Engineer: The target is the F-box/WD-40 repeat-containing protein At3g52030-like from Rosales, possibly just one domain of it: MAGIKTLCFNPCSHQVFAGTATGYGFCWDLRMGLLWKTRVSQNSVYSMQHQRNDASTLAVGGIDGVLRLLNQNTGEVISRCILDGYLSPSSQNTLGATQRTRGRRLSEDTAIDSILRSCRPPITCLAVGMKKVITTHNSKYIRIWKFD

The starting nanobody, numbered sequentially along its chain, is: QVQLVESGGGSVQAGGSLRLSCAASGYTSSIKIMGWFRQAPGKEREGVAALRTGNGYTYYADSVKGRFTVSLDNAKNTVYLQMNSLKPEDTALYYCAALVDGLRPVTSASSYNYWGQGTQVTVSA

Folding the sequences together gives this model.
């Protein structure tokens, strides 16, 4: 049995999303019941957040350091992304300083284990804004993702 | 045992409407979710819509949201699928399905215990 590590709620759709220590994602509709259960990754899911301006998308991050975007309604993985460099280093060595990063989308057949762990530090927490994805990685910086 | 019989399929031009019916018989009190699935030639069966019998709450796939409506007539044990603004992409064999274990995923065909024979819907351009 897998422990639940994270949850989020989309009040517009009445859907609750949960991620587990063993890499599963779940979606419950509060009135309909369990909508989907999907193995998102082989390793722990630490954070998930629905996208407010796009009711179809759910962002998921965990120990493997891959940012995944899922269809909220089906649990299907739409894309997988990793950090691909830093755009503006922080000028301050201060806890919580922000750093802009470039995101790179992975091809569907890319094996995650083929990517160096230093290139995919665990995603411990994430948040989504209007056009931004923001993550933390057990460092003092908050990462702001930019996708070209 | 539960038996499901679909009806109402047919041919229609794009932009048209059809209403499918699924009459349930047998031990219908066991049914928690009534679902509609469809399968186009050469494709996998996909979930279209579902209704929870206890509270009437509904679910729709993104591809049909706003165009299709599922409803239930408890007196007749019949679930309906009203399909409006039909597109050629909606052409498929449509199946009614019943789910008795309310803890199984509503969107997964493997969750459903009973299936109808299917009714064909063809939408021409």
């Amino acid at each position: 049995m897998a422990g639940i590590k994270t949850l989020c709620f989309n009040p517009c759709s009445h859907q609750v999303f949960a991620g587990t220590a063993t890499g599963y994602g779940f979606c419950w509709d509060l009135r309909m019941g369990l909508l989907w259960k999907t193995r998102v990754s082989q390793n722990s899911v630490y954070s998930m957040q629905h996208q407010r301006n796009d009711a179809s998308t759910l962002a998921v991050g965990g120990i493997d350091g891959v940012l995944r975007l899922l269809n909220q309604n089906t649990g299907e993985v739409i894309s997988r992304c990793i950090l691909d460099g830093y755009l503006s280093p922080s000028s301050q060595n201060t806890l919580g300083a922000t750093q802009r990063t470039r995101g790179r989308r992975l091809s569907e057949d890319t094996a995650i284990d083929s990517i160096l762990r230093s290139c995919r530090p665990p995603i411990t927490c994430l948040a989504v804004g209007m056009k931004k994805v923001i993550t933390t990685h057990n460092s003092k910086y908050i990462r702001i993702w930019k996708f070209d | 045992q539960v038996q499901l019989v679909e009806s109402g399929g047919g041919s229609v031009q794009a932009g048209g409407s059809l209403r499918l019916s699924c009459a349930a018989s047998g031990y219908t009190s066991s049914i928690k979710i009534m679902g509609w699935f469809r399968q186009a030639p050469g494709k996998e069966r996909e979930g279209v819509a579902a209704l929870r019998t206890g509270n009437g709450y509904t679910y729709y796939a993104d591809s049909v949201k706003g165009r299709f409506t599922v409803s239930l007539d408890n007196a007749k044990n019949t679930v309906y699928l009203q399909m409006n603004s039909l597109k050629p992409e909606d052409t498929a064999l449509y199946y009614c399905a019943a789910l008795v274990d309310g803890l199984r995923p509503v969107t997964s065909a493997s969750s459903y215990n009973y299936w109808g024979q299917g009714t064909q819907v063809t939408v021409s351009a």

Analyst: Every structure and binding outcome here is predicted rather than measured.

Engineer: Does Y59→D, in the binder's CDR2, leave the target bound more firmly than the starting baseline does?

Analyst: No, far less firmly, the predictions say. The tyrosine lies against target M32, L35 and N73 and hydrogen-bonds to the N73 backbone. With aspartate, no reliable pose emerges. A short, charged side chain probably cannot cover that largely greasy patch.

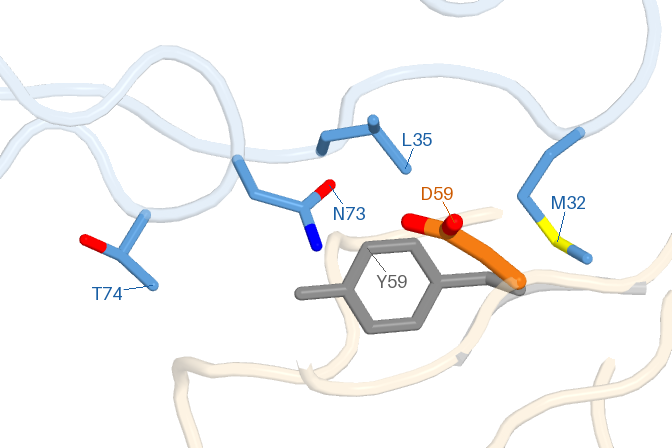
Y59→D overlaid on the earlier pose near target M32, L35 and N73, with the old side chain gray, the new one orange and target residues blue. Here and below, any dashes link polar atoms that lie close in one sampled model; the description keeps to bonds found in a majority of the models.

Engineer: Does the Y59→W variant bind more tightly than the baseline?

Analyst: Yes, it is predicted to, and it becomes the baseline. Tryptophan loses the contact with target M32 but keeps L35 and N73, now hydrogen-bonding to the N73 side chain. Its broader ring, which carries a hydrogen-bond donor, plausibly suits this boundary between nonpolar and polar surface.

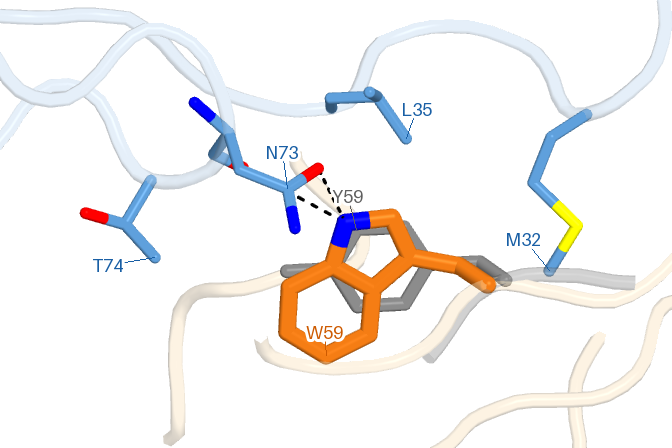
Y59→W beside target M32, L35, N73 and T74.

Engineer: How does P105→Y, in CDR3, affect recognition of the target?

Analyst: Predicted recognition suffers, so proline stays. Proline rests on target L34 and W36, while tyrosine also reaches L35 and K37. Elsewhere, binder Y57 gains contact with target M32, and binder D62 bonds to target N71. These gains don't explain the decline, though losing proline's rigidity might.

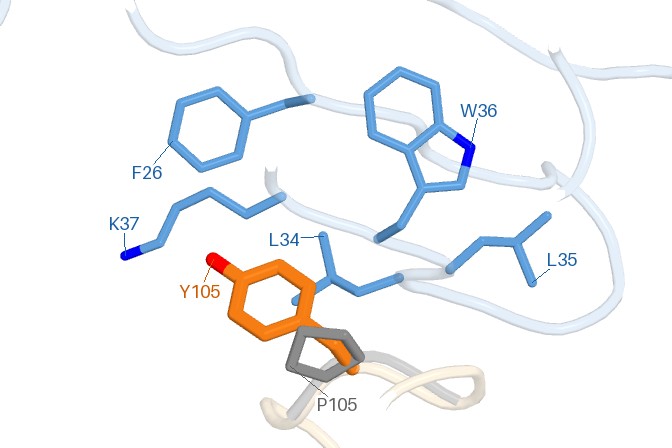
P105→Y beside target L34, L35, W36 and K37.

Engineer: Is the target held more firmly with R52→D + T107→K?

Analyst: No, far less firmly in the model, with no dependable pose. In the baseline, R52 in CDR2 contacts target M32 and bonds to its backbone, while T107 in CDR3 bonds to target L35 through both backbone and side chain. New charges beside these nonpolar residues may be costly, but either replacement could be responsible.

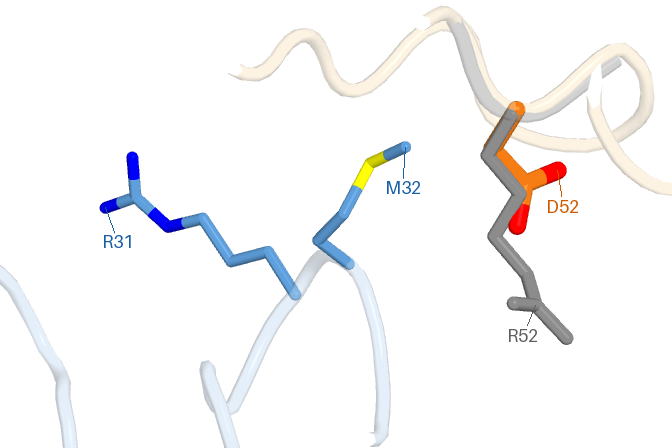
R52→D overlaid on the earlier pose near target R31 and M32.

Engineer: Does Y57→F + P105→T bind more tightly?

Analyst: No, predicted binding is much weaker. Phenylalanine in CDR2 still meets target R31, and threonine still meets L34 and W36. However, neighbouring binder V106 loses a backbone hydrogen bond with target L35. CDR3 may sit less well against that strand, although the missing tyrosine hydroxyl could also matter.

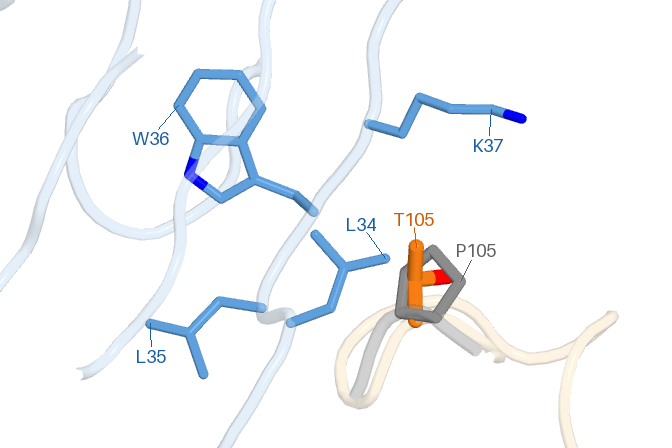
P105→T beside target L34, L35, W36 and K37.

Engineer: What does K32→Y, in the binder's CDR1, do to recognition?

Analyst: Predicted recognition looks essentially the same, so the baseline stands. Lysine has no consistent target contact, and tyrosine only grazes target M32 and G33. Binder D62 gains a bond to target N71, while binder R52 loses its bond to target M32 and V106 its contact there. The position appears peripheral.

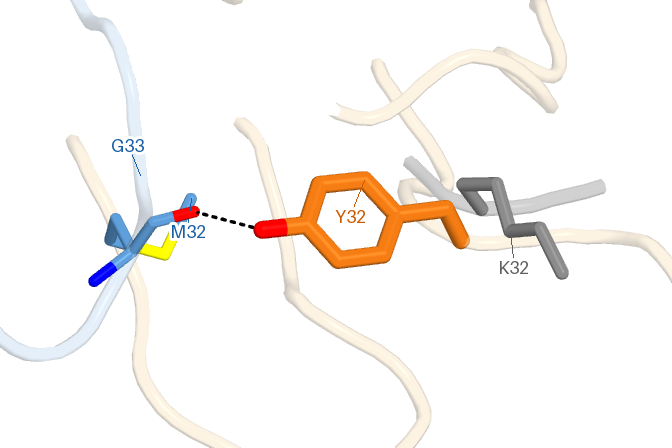
K32→Y beside target M32 and G33.

Engineer: Does W59→Y + P105→A give a firmer hold?

Analyst: No, the computed hold is weaker. Tyrosine regains target M32 and bonds to the N73 backbone instead of its side chain. Alanine keeps target L34 but loses W36. Reversing the earlier tryptophan gain could account for the decline, so alanine's share is unclear.

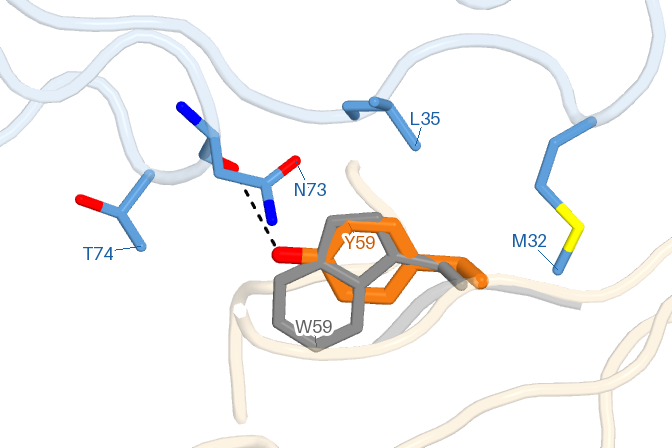
W59→Y beside target M32, L35, N73 and T74.

Engineer: Does T107→I + S108→Y, both in CDR3, bind more tightly?

Analyst: Yes, by prediction, and both enter the baseline. Isoleucine gives up threonine's side-chain hydrogen bond but keeps the backbone pairing with target L35, and now touches W36 and T74 as well. Serine had no lasting contact, whereas tyrosine lies against target W36 and bonds to the K37 backbone. Binder Y57 also gains target M32, and binder D62 bonds to target N71. Covering more nonpolar surface probably helps, though the credit can't be divided.

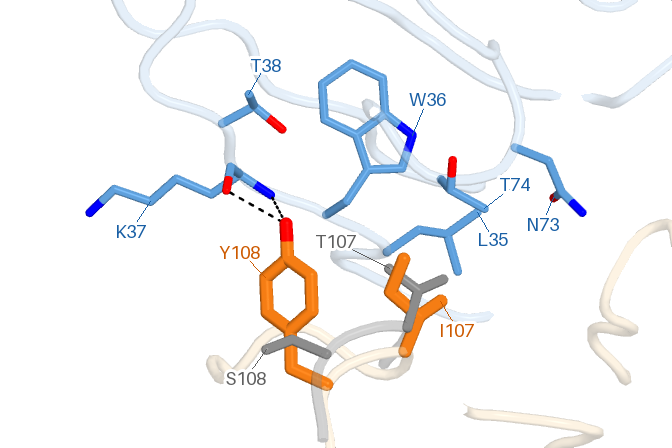
T107→I + S108→Y beside target L35, W36, K37 and T74.

Engineer: How does recognition respond to R52→S + T58→I in CDR2?

Analyst: It is predicted to stay much the same, and neither is kept. Serine still contacts target M32 but loses arginine's bond to its backbone, while binder Y57 gains a bond to target R31. Position 58 only brushes M32 with either side chain. Arginine therefore seems dispensable, at least in this pairing.

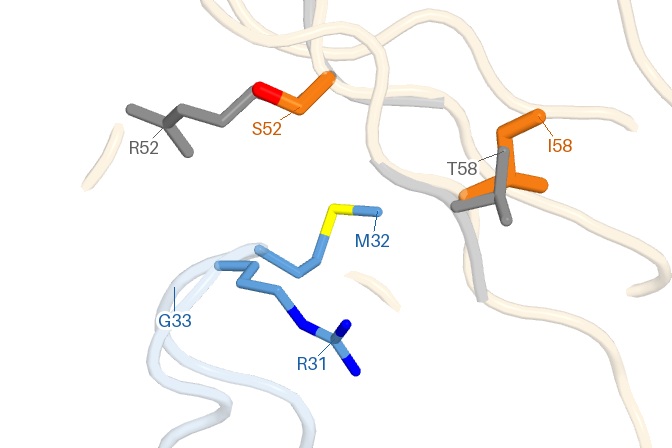
R52→S + T58→I beside target R31, M32 and G33.

Engineer: Is the target bound more firmly with Y57→R + I107→V?

Analyst: No, about as firmly in the model, so the baseline holds. Arginine keeps contact with target R31 and M32, adding a salt bridge to D29 and a bond to the S13 backbone, but it brings its positive charge close to R31. Valine keeps target L35 and W36 but loses T74. Binder W59 gains a bond to the target N73 backbone. Gains and costs may cancel.

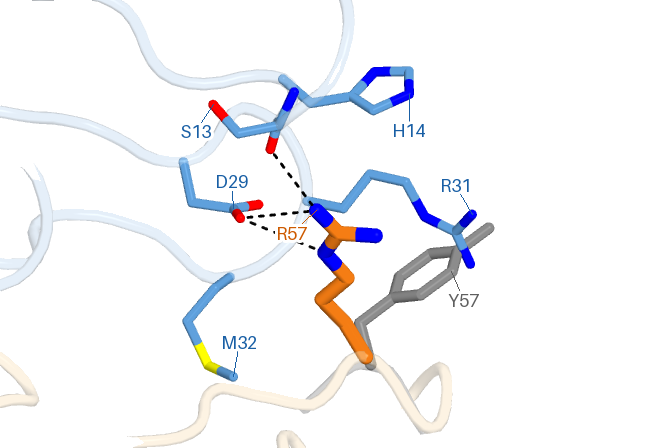
Y57→R beside target S13, D29, R31 and M32.

Engineer: Does A50→V + W59→F, in CDR2, bind more tightly?

Analyst: No, predicted binding is about equal, and neither carries forward. Valine turns alanine's glancing touch on target M32 into a full contact. Phenylalanine covers M32, L35 and N73, as tryptophan does in this baseline, but cannot hydrogen-bond to N73. Binder Y60 also loses its backbone bond there. Extra packing may offset the lost bonds.

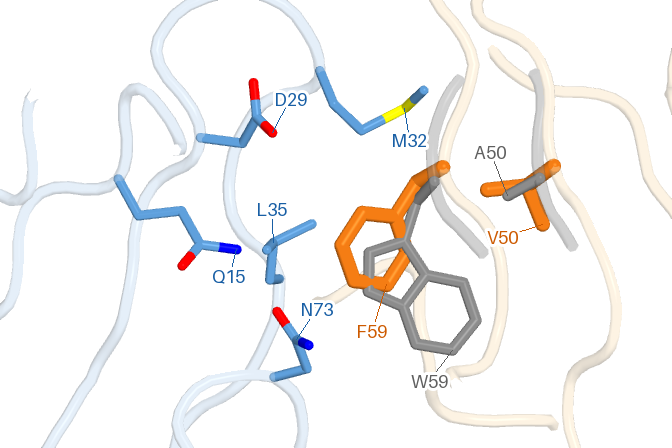
A50→V + W59→F beside target M32, L35 and N73.

Engineer: What is the effect of R52→I + Y108→L on recognition?

Analyst: Predicted recognition suffers severely, and no credible pose remains. The pair removes the arginine that bonds to the target M32 backbone and the tyrosine that engages W36 and K37. Since serine was tolerated at 52, I suspect the lost ring or a poor fit of branched isoleucine, but neither is isolated.

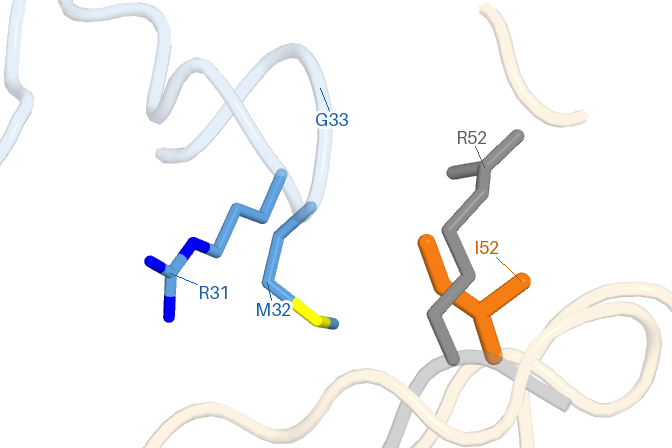
R52→I beside target R31, M32 and G33.

Engineer: Does G102→P + P105→Y, in CDR3, hold the target more firmly?

Analyst: Yes, more firmly by prediction, making this the baseline. Glycine has no regular contact, and the new proline just skims target L34. At 105, proline touches only L34 in the outgoing baseline, while tyrosine spans L34, L35, W36 and K37. Binder R52 shifts its bond from the backbone of target M32 to that of R31, and binder W59 adds one to the target N73 backbone.

The same tyrosine fared worse earlier, so context matters. P102 may restore loop rigidity, but I107 and Y108 have also arrived since then.

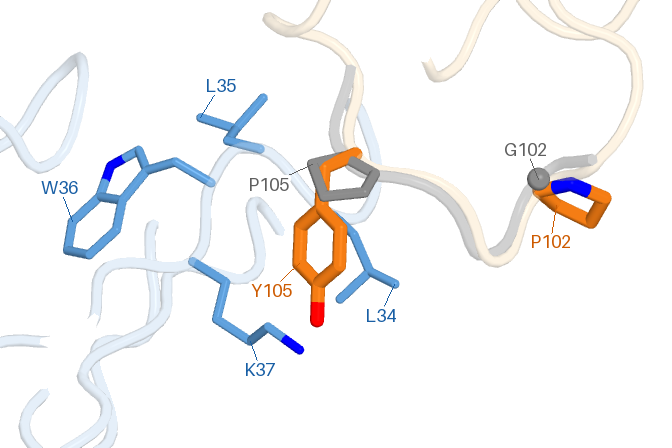
G102→P + P105→Y beside target L34, L35, W36 and K37.

Engineer: Does the V106→A + I107→V variant bind more tightly?

Analyst: No, far less tightly in the predictions. Alanine has backbone bonds with target L34 and L35 but loses valine's packing against M32 and L35. Position 107 loses target T74, and binder R52 loses its bond to target R31. I107→V was tolerated in another pairing, which points toward 106, where backbone bonds apparently cannot replace nonpolar bulk.

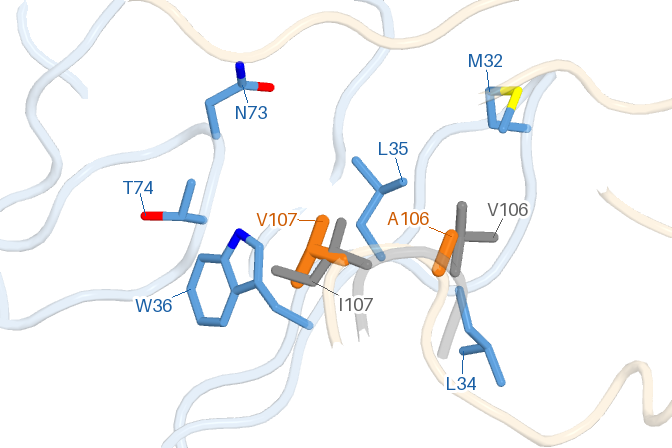
V106→A + I107→V beside target M32, L34, L35, W36 and T74.

Engineer: How does I33→T + Y108→P affect recognition?

Analyst: Modelled recognition suffers. Isoleucine in CDR1 presses against target M32, which threonine hardly reaches. Proline loses tyrosine's contacts with target W36 and K37 and only brushes L35. Both replacements reduce coverage, so either could contribute.

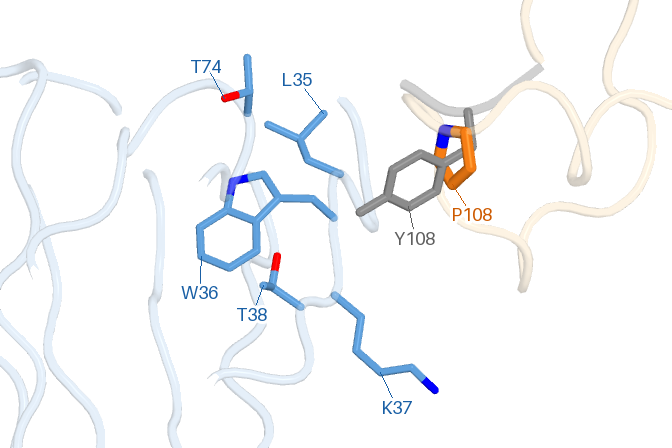
Y108→P beside target L35, W36 and K37.

Engineer: Does Y108→R alone leave the target bound more firmly?

Analyst: No, less firmly, as computed. Arginine loses the contact with target W36 and the bond to the K37 backbone, making only slight contact with that likewise positive lysine. Binder I107 also loses its packing against target L35. This single replacement supports a role for tyrosine itself, probably through its ring.

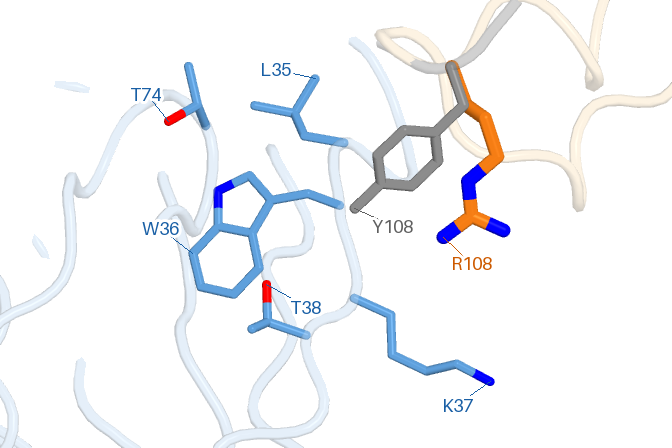
Y108→R beside target L35, W36 and K37.

Engineer: Which design comes out best overall?

Analyst: The one carrying Y59→W + G102→P + P105→Y + T107→I + S108→Y. It is predicted to bind far better than the start, with a confidently modelled interface: QVQLVESGGGSVQAGGSLRLSCAASGYTSSIKIMGWFRQAPGKEREGVAALRTGNGYTWYADSVKGRFTVSLDNAKNTVYLQMNSLKPEDTALYYCAALVDPLRYVIYASSYNYWGQGTQVTVSA

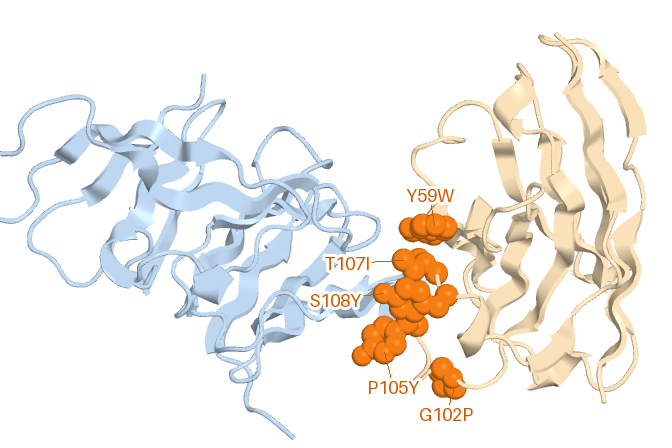
The final complex, with the target pale blue, the binder pale orange and side chains that differ from the start as orange spheres.

Engineer: What does this target want from a binder?

Analyst: The predictions favor a CDR3 that pairs its backbone with target L34 and L35 and covers that strand with nonpolar side chains. That means valine at binder 106, isoleucine or possibly valine at 107, and tyrosine at 108 against target W36. Tyrosine at 105 is favored in the company of P102, I107 and Y108.

They also favor an aromatic residue at binder 59, with tryptophan ahead of tyrosine, between target M32, L35 and N73. Binder I33, R52 and Y57 help surround M32, R52 and N55 bond to the target R31 backbone, and framework Y60 and D62 bond to target N73, with D62 also reaching N71. Binder positions 32 and 58 look tolerant.

The predictions argue against aspartate at 59, arginine at 108 and, less certainly, a smaller side chain at 106. Other paired losses call for caution about aspartate or isoleucine at 52, lysine at 107, leucine or proline at 108, threonine at 33, and Y57→F together with P105→T.